Designing a minibinder against a DUF1127 domain-containing protein

A loop phenylalanine, met by isoleucine, tryptophan and tyrosine side chains from the binder, marks the largely helical site on this DUF1127 domain-containing protein from Pseudomonadota. All structures here are computed, as is every judgement that a change raises, lowers or preserves binding; nothing is measured.

Target sequence: MATEHSTKPMPLRLHIAQFQWANAMMRAANRALARGDEAALARIGFSAEHVDELRQSGGFPERVFRANYRTIAYLRRHGGRHAH

Starting 93-residue minibinder: ETLEVVEIILKVAKRLGNKELIEAVEKIKKIVKDPNYDPEEVLKVVEEGAKKIKSRRLRNFLFIILVAVANDSKNGRELFIKAIWLNYKSYPD

Structure prediction before any mutation:
């Protein structure tokens, strides 16, 4: 029964954490955009074309983060426990 | 390892019954079984699958795989950024 381990990483739990890191990078990008720090956006890895689009849109929208968290939550509940 | 996460997501896709997601994840599984696989092949399958899969939540399973591949590859930062961008563009208004 591997589904309730919070102290021993599972391979799936590690990859979920990596995807949560993607959300963190998007939030850091939104913060950099809000303060006009294009150098920080470039250090994260976004191209000038990415930055131009984000400037026009006002950043990554909250609906992206919510959808990602919902997918992660679903995978945590069902991905390891019921896969067998 | 990348294959393990792909197999877990394939089981989830089968439970959910989405044919397009199952097809994409099975293609990715075949690619990553080769320990010398080309991450760009996985990217192509994810891009094609994202066009076919209407549910934004189901598309996210492909992006989770792509992030795992990125962390497994030498050019991982570039692929990681592509995964983020595809995730962002997959949400129509």
């Amino acid at each position: 029964m591997a589904t309730e381990h919070s102290t021993k990483p599972m391979p799936l739990r590690l990859h979920i954490a990596q995807f949560q890191w993607a959300n963190a990078m998007m939030r850091a990008a939104n913060r950099a955009l809000a303060r006009g720090d294009e150098a920080a956006l470039a250090r994260i890895g976004f191209s000038a074309e990415h930055v131009d689009e984000l400037r026009q849109s006002g950043g990554f929208p909250e609906r992206v983060f919510r959808a990602n968290y919902r997918t992660i939550a679903y995978l945590r509940r069902h991905g390891g426990r019921h896969a067998h | 390892e990348t294959l393990e996460v792909v197999e877990i997501i394939l089981k989830v896709a089968k439970r959910l019954g989405n044919k397009e997601l199952i097809e994409a994840v099975e293609k990715i599984k075949k690619i990553v079984k080769d320990p010398n696989y080309d991450p760009e092949e996985v990217l192509k399958v994810v891009e094609e699958g994202a066009k076919k899969i209407k549910s934004r939540r189901l598309r996210n399973f492909l992006f989770i795989i792509l992030v795992a591949v990125a962390n497994d590859s030498k050019n991982g930062r570039e692929l990681f950024i592509k995964a983020i961008w595809l995730n962002y563009k997959s949400y129509p208004d």

Each trial is compared with the template, the best design so far, and substitutions carry forward only where stated. Substituted residues belong to the binder, and the residues they touch belong to the target.

Trial 1 combines E4→W, F80→Y, I81→M and D93→E. E4 rests on P11, F80 on W21, A22 and M25, and I81 on I44, G45 and F46, while D93 grazes R63. Predicted affinity falls. W4, M81 and E93 add contacts, but Y80 trades W21 for hydrogen bonds to the target backbone. A hydroxyl may suit this nonpolar patch poorly, though its effect is not isolated.

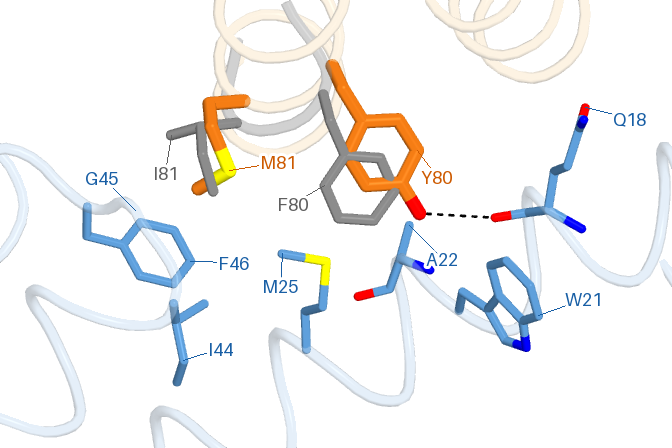
I81→M and F80→Y near target W21, M25 and F46, with old side chains gray, new ones orange and target residues blue. In every panel, a dashed line is a polar contact in that particular model; a bond that most other predictions lack is treated as absent in the text.

Trial 2 makes N87→Q, lengthening an amide that hydrogen-bonds to N68. Predicted binding is about the same. Q87 keeps the bond and reaches V64, so either amide appears to serve.

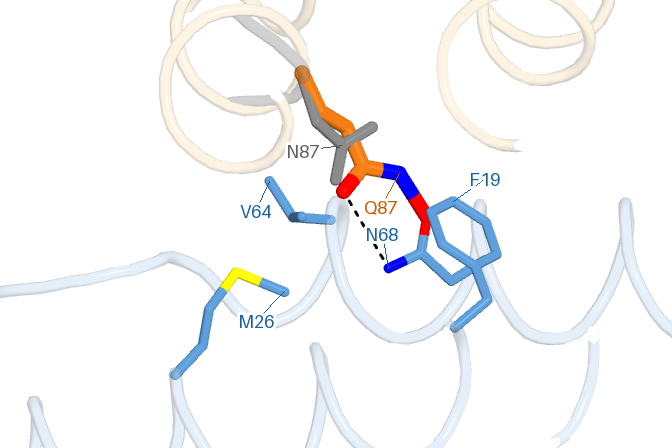
N87→Q beside target V64 and N68.

Trial 3 brings E4→Q, I9→Y, I64→V and A68→R. E4 touches P11, I9 brushes L75, I64 lies on F19 and A68 on H15. Predicted affinity is far lower. The binder cannot be placed reliably, so crowding by the long arginine is only a guess.

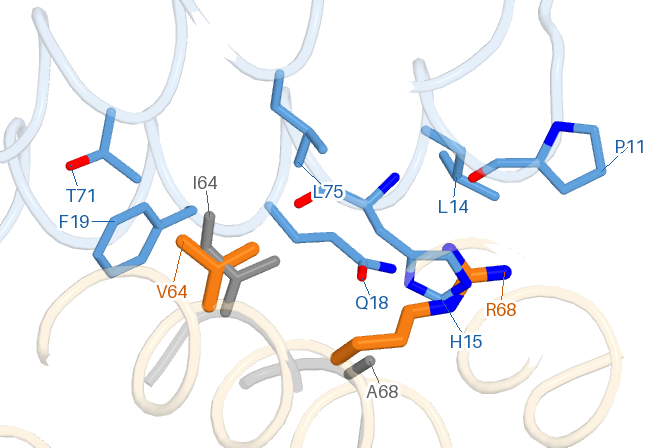
I64→V and A68→R, overlaid on the template's pose, near target H15 and F19.

Trial 4 makes V5→L in binder helix 1, where valine meets H15. The result is a predicted gain, and L5 joins the template. The larger leucine may cover the histidine ring better. The backbone of binder E1 also gains a hydrogen bond to H15, while binder E4 and R15 stop packing on P11 and H78.

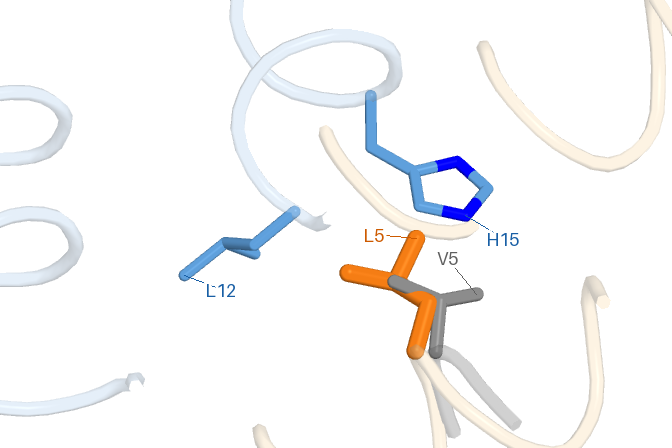
V5→L beside target L12 and H15.

Trial 5 tests Y88→M in binder helix 5. The tyrosine lies against E53, L54, F60 and P61 and hydrogen-bonds to S57. Predicted binding is weaker. Methionine retains only F60, suggesting that this surface needs a broad ring to cover it.

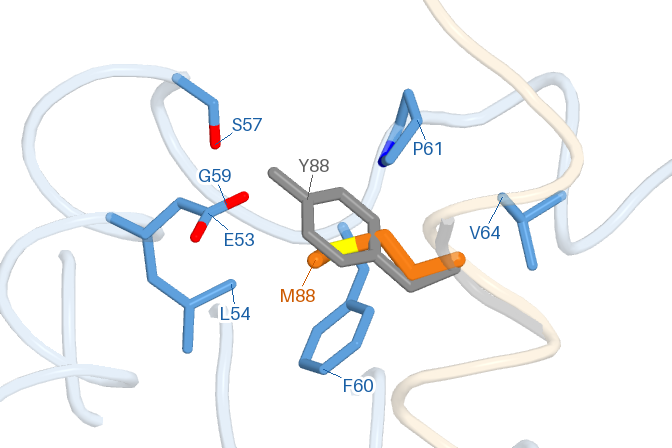
Y88→M among target L54, S57, F60 and P61.

Trial 6 makes I81→Y, where isoleucine sits on I44, G45 and F46. Predicted affinity holds roughly level. Y81 adds M25 and a hydrogen bond to the I44 backbone, but binder R77 and Y88 lose hydrogen bonds, so gains and losses may cancel.

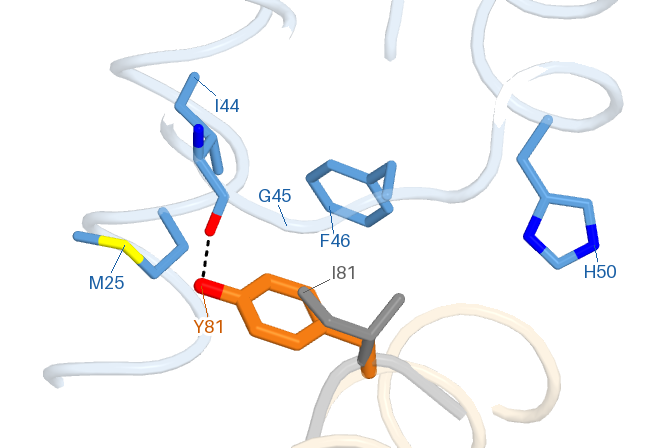
I81→Y near target M25, I44, G45 and F46.

Trial 7 makes N71→F in binder helix 4, replacing an amide that touches and hydrogen-bonds to Q18. Predicted affinity rises sharply, and F71 is kept. The ring stays against Q18 and reaches W21; burying nonpolar surface against the tryptophan probably outweighs the lost hydrogen bond.

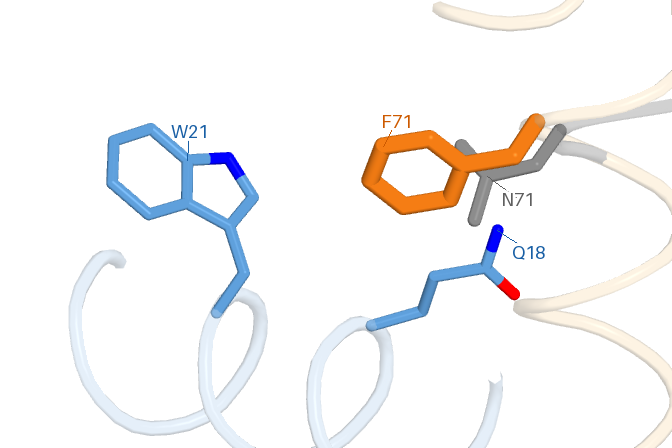
N71→F beside target Q18 and W21.

Trial 8 combines I84→P, W85→F, Y88→E and Y91→R. I84, W85 and Y88 surround target F60, and Y91 lies along R63, V64 and A67. A large predicted loss follows, with no dependable pose. Proline may disrupt helix 5, and glutamate would bring charge to a nonpolar surface, but the causes cannot be separated.

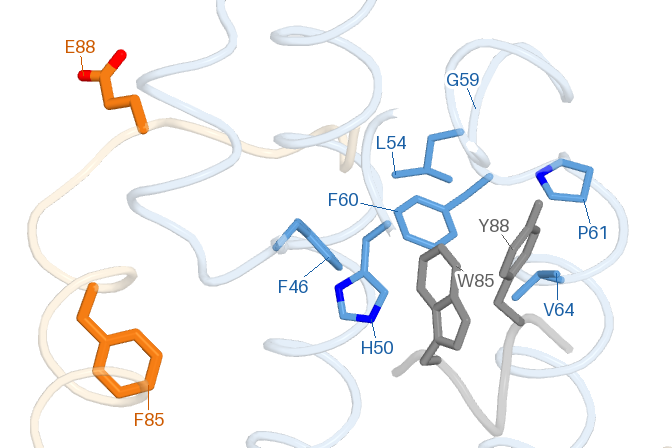
W85→F and Y88→E, overlaid on the template's pose, near target F46, L54 and F60.

Trial 9 makes E4→M, at a glutamate resting on P11. Predicted binding is far weaker. M4 meets P9 instead, and the binder adopts a different pose. The local contacts do not explain so large an effect.

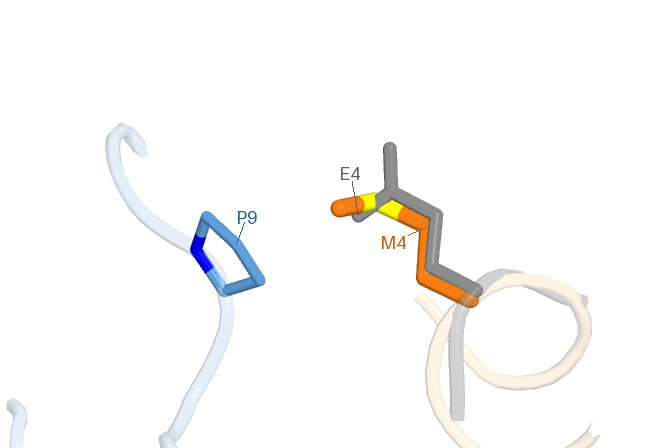
E4→M near target P9, with the old binder overlaid on the new pose.

Trial 10 tests R57→K, where arginine only skims T71. Predicted affinity is essentially unchanged. Lysine skims it too, and preserving the charge at a marginal contact probably alters little.

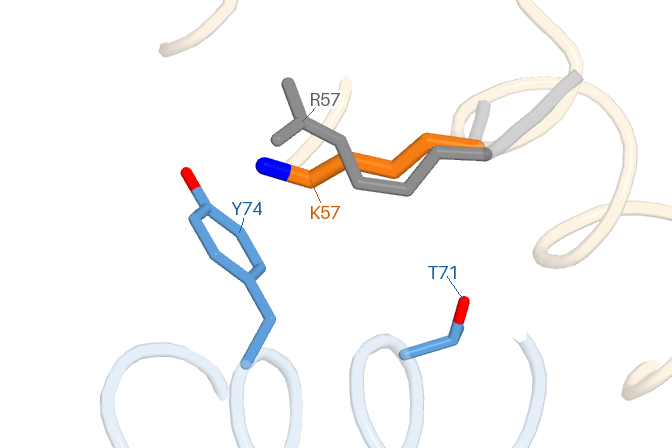
R57→K near target T71 and Y74.

Trial 11 brings L5→Y, I8→K, V67→A and Y88→G. L5 touches H15; I8, L12 and G79; V67, Q18 and F19; and Y88, the patch around F60. Predicted affinity falls steeply. Y5 adds P11 and L14, but the other new residues hardly reach the target. Lost packing is the likely cause, consistent with trial 5, and glycine may also loosen the helix.

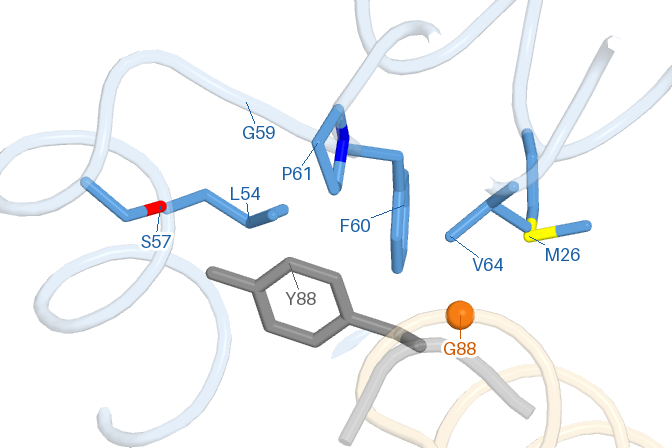
Y88→G among target L54, S57, F60 and P61.

Trial 12 combines E1→M, D38→N, L58→D and Y91→H. The backbones of E1 and Y91 bond to H15 and R63 respectively, and Y91 also lies against R63, V64 and A67. D38 and L58 have no lasting target contact. Predicted affinity is higher, and all four enter the template. M1 loses its bond, while H91 keeps its own and the V64 contact. Binder D93 gains a salt bridge to R63, and binder R57 settles against T71. These indirect changes may help, but no single substitution can be credited.

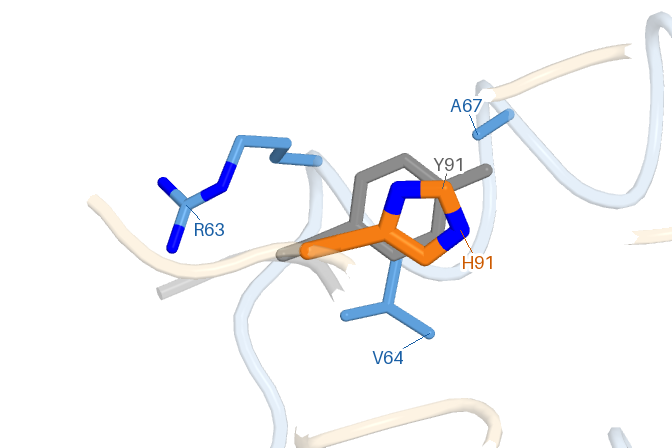
Y91→H beside target R63, V64 and A67.

Trial 13 makes M1→Q, E4→I, V12→E and A68→L. M1 and A68 lightly touch the H15 region, E4 meets P9, and V12 meets Y74. Predicted binding is much weaker. Q1 and L68 engage H15, I4 touches P11 and E12 hydrogen-bonds to Y74, while binder R57 leaves T71. Partly burying a charge or crowding position 68 could cost more than the new contacts return.

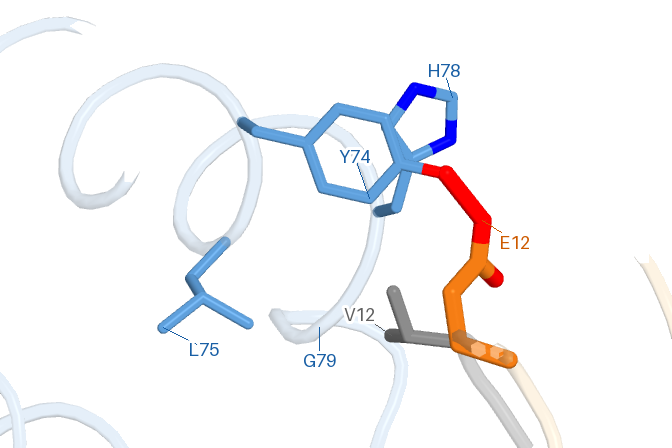
V12→E near target Y74, L75 and H78.

Trial 14 tests R15→A, F63→M, N87→P and D93→L. R15 hydrogen-bonds to H78 and N87 to N68, D93 pairs with R63, and F63 grazes F19. The outcome is a predicted loss. M63 now presses on F19 and P87 on V64, but those polar links are gone. Their removal, or proline within helix 5, may be responsible.

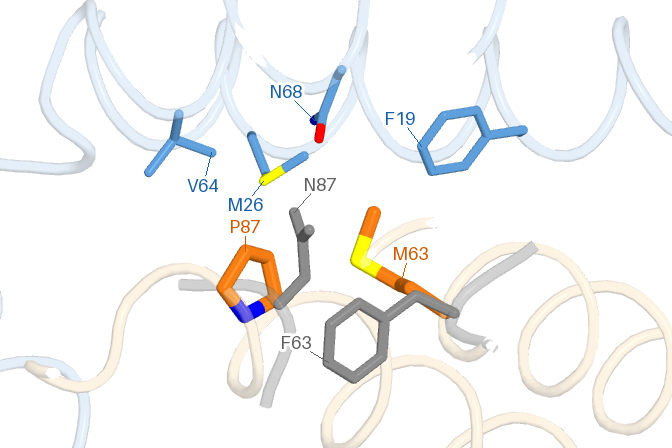
N87→P and F63→M near target F19, V64 and N68.

Trial 15 combines R15→K, N60→D, R77→Q and I84→V. R15 bonds to H78, N60 to N68, T71 and the A67 backbone, and R77 to the R43 backbone. I84 nestles among A22, M26, F46 and F60. Predicted affinity is far lower. K15 and D60 lose steady contact, Q77 moves to Y69, and V84 exchanges F46 for F65. Aspartate cannot donate hydrogen bonds as asparagine does, which may contribute to the rearrangement.

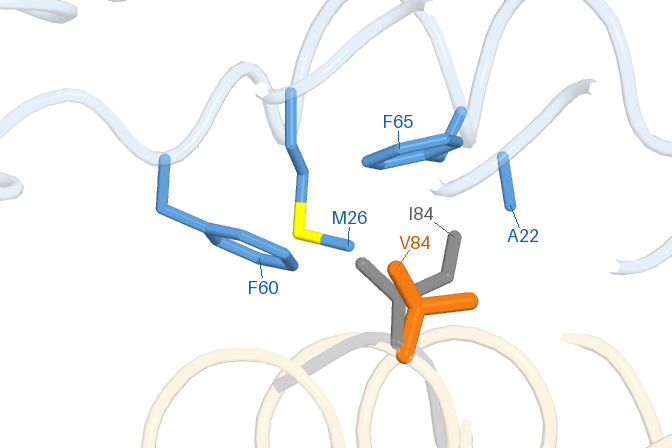
I84→V near target A22, M26, F60 and F65, with the old binder overlaid on the new pose.

Trial 16 brings F63→Y, F71→N, I81→V and Y88→F. F63 brushes F19, F71 covers Q18 and W21, I81 spans I44 to F46, and Y88 bonds to S57 while resting on F60 and P61. Predicted affinity falls sharply. Y63 stays marginal, N71 loses W21, V81 loses I44, and F88 gives up the S57 bond but gains L54. Trial 7 suggests that reverting position 71 explains much of this.

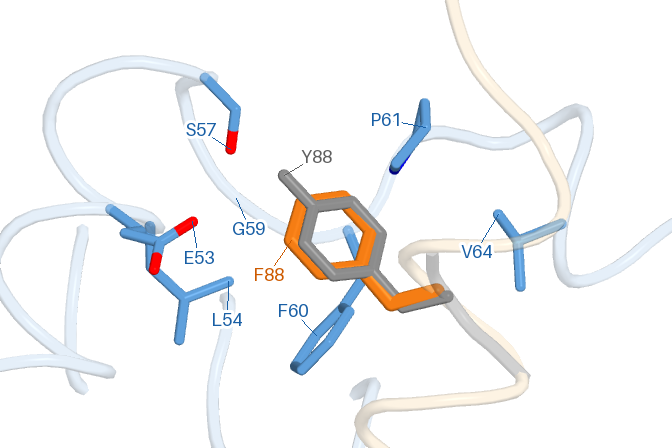
Y88→F among target L54, S57, F60 and P61.

Trial 17 makes I8→R, where isoleucine touches L12 and G79. Predicted binding barely moves. Arginine keeps L12 and hydrogen-bonds to the G79 backbone, its long stem plausibly standing in for isoleucine.

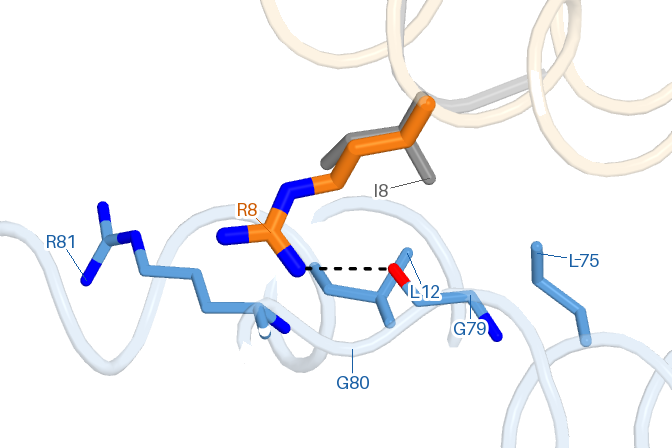
I8→R near target L12 and G79.

Trial 18 tests D93→N, at the terminal aspartate paired with R63. Predicted affinity stays about the same. Asparagine scarcely reaches R63, implying that this salt bridge contributes little.

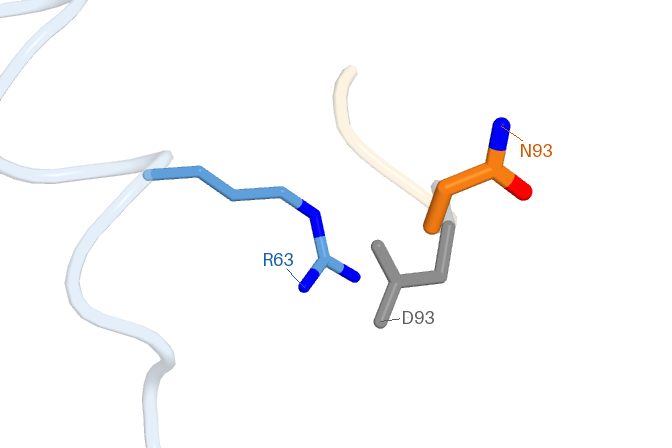
D93→N beside target R63.

The best design comes from trial 12 and carries E1→M, V5→L, D38→N, L58→D, N71→F and Y91→H. Its interface is modelled with confidence, and its predicted affinity is far higher than that of the start.

Final sequence: MTLELVEIILKVAKRLGNKELIEAVEKIKKIVKDPNYNPEEVLKVVEEGAKKIKSRRDRNFLFIILVAVAFDSKNGRELFIKAIWLNYKSHPD

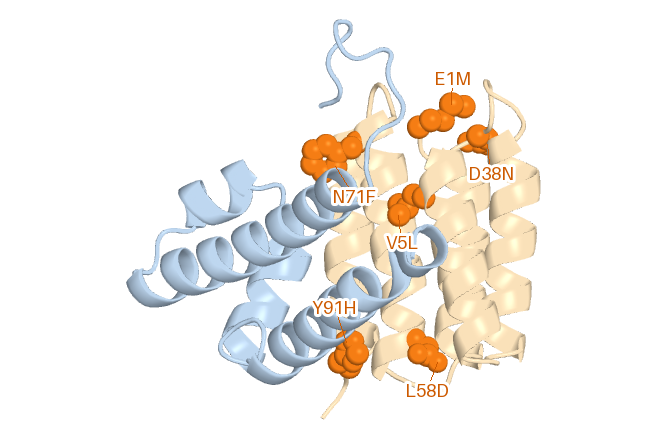
The final complex, with the target pale blue, the binder pale orange and side chains that differ from the start as orange spheres.

The predictions favor broad nonpolar coverage of this target. Single substitutions support phenylalanine at binder position 71 against target Q18 and W21, tyrosine at 88 against target F60 and P61, and leucine at 5 against target H15. The modelled interface also rests on hydrophobic binder residues F61, I64, V67, F80, I81, I84 and W85, and on amides at 60 and 87 that bond to target N68, although most of these are not tested alone. There is room for arginine at binder position 8, lysine at 57, tyrosine at 81, glutamine at 87 and asparagine at 93.

The predictions disfavor losing the ring at binder position 71 or 88, and methionine in place of binder E4. Less certainly, since the evidence comes from combined substitutions, they argue against proline or glycine in helix 5, bulky residues at 68, and negative charge at 12 or 60.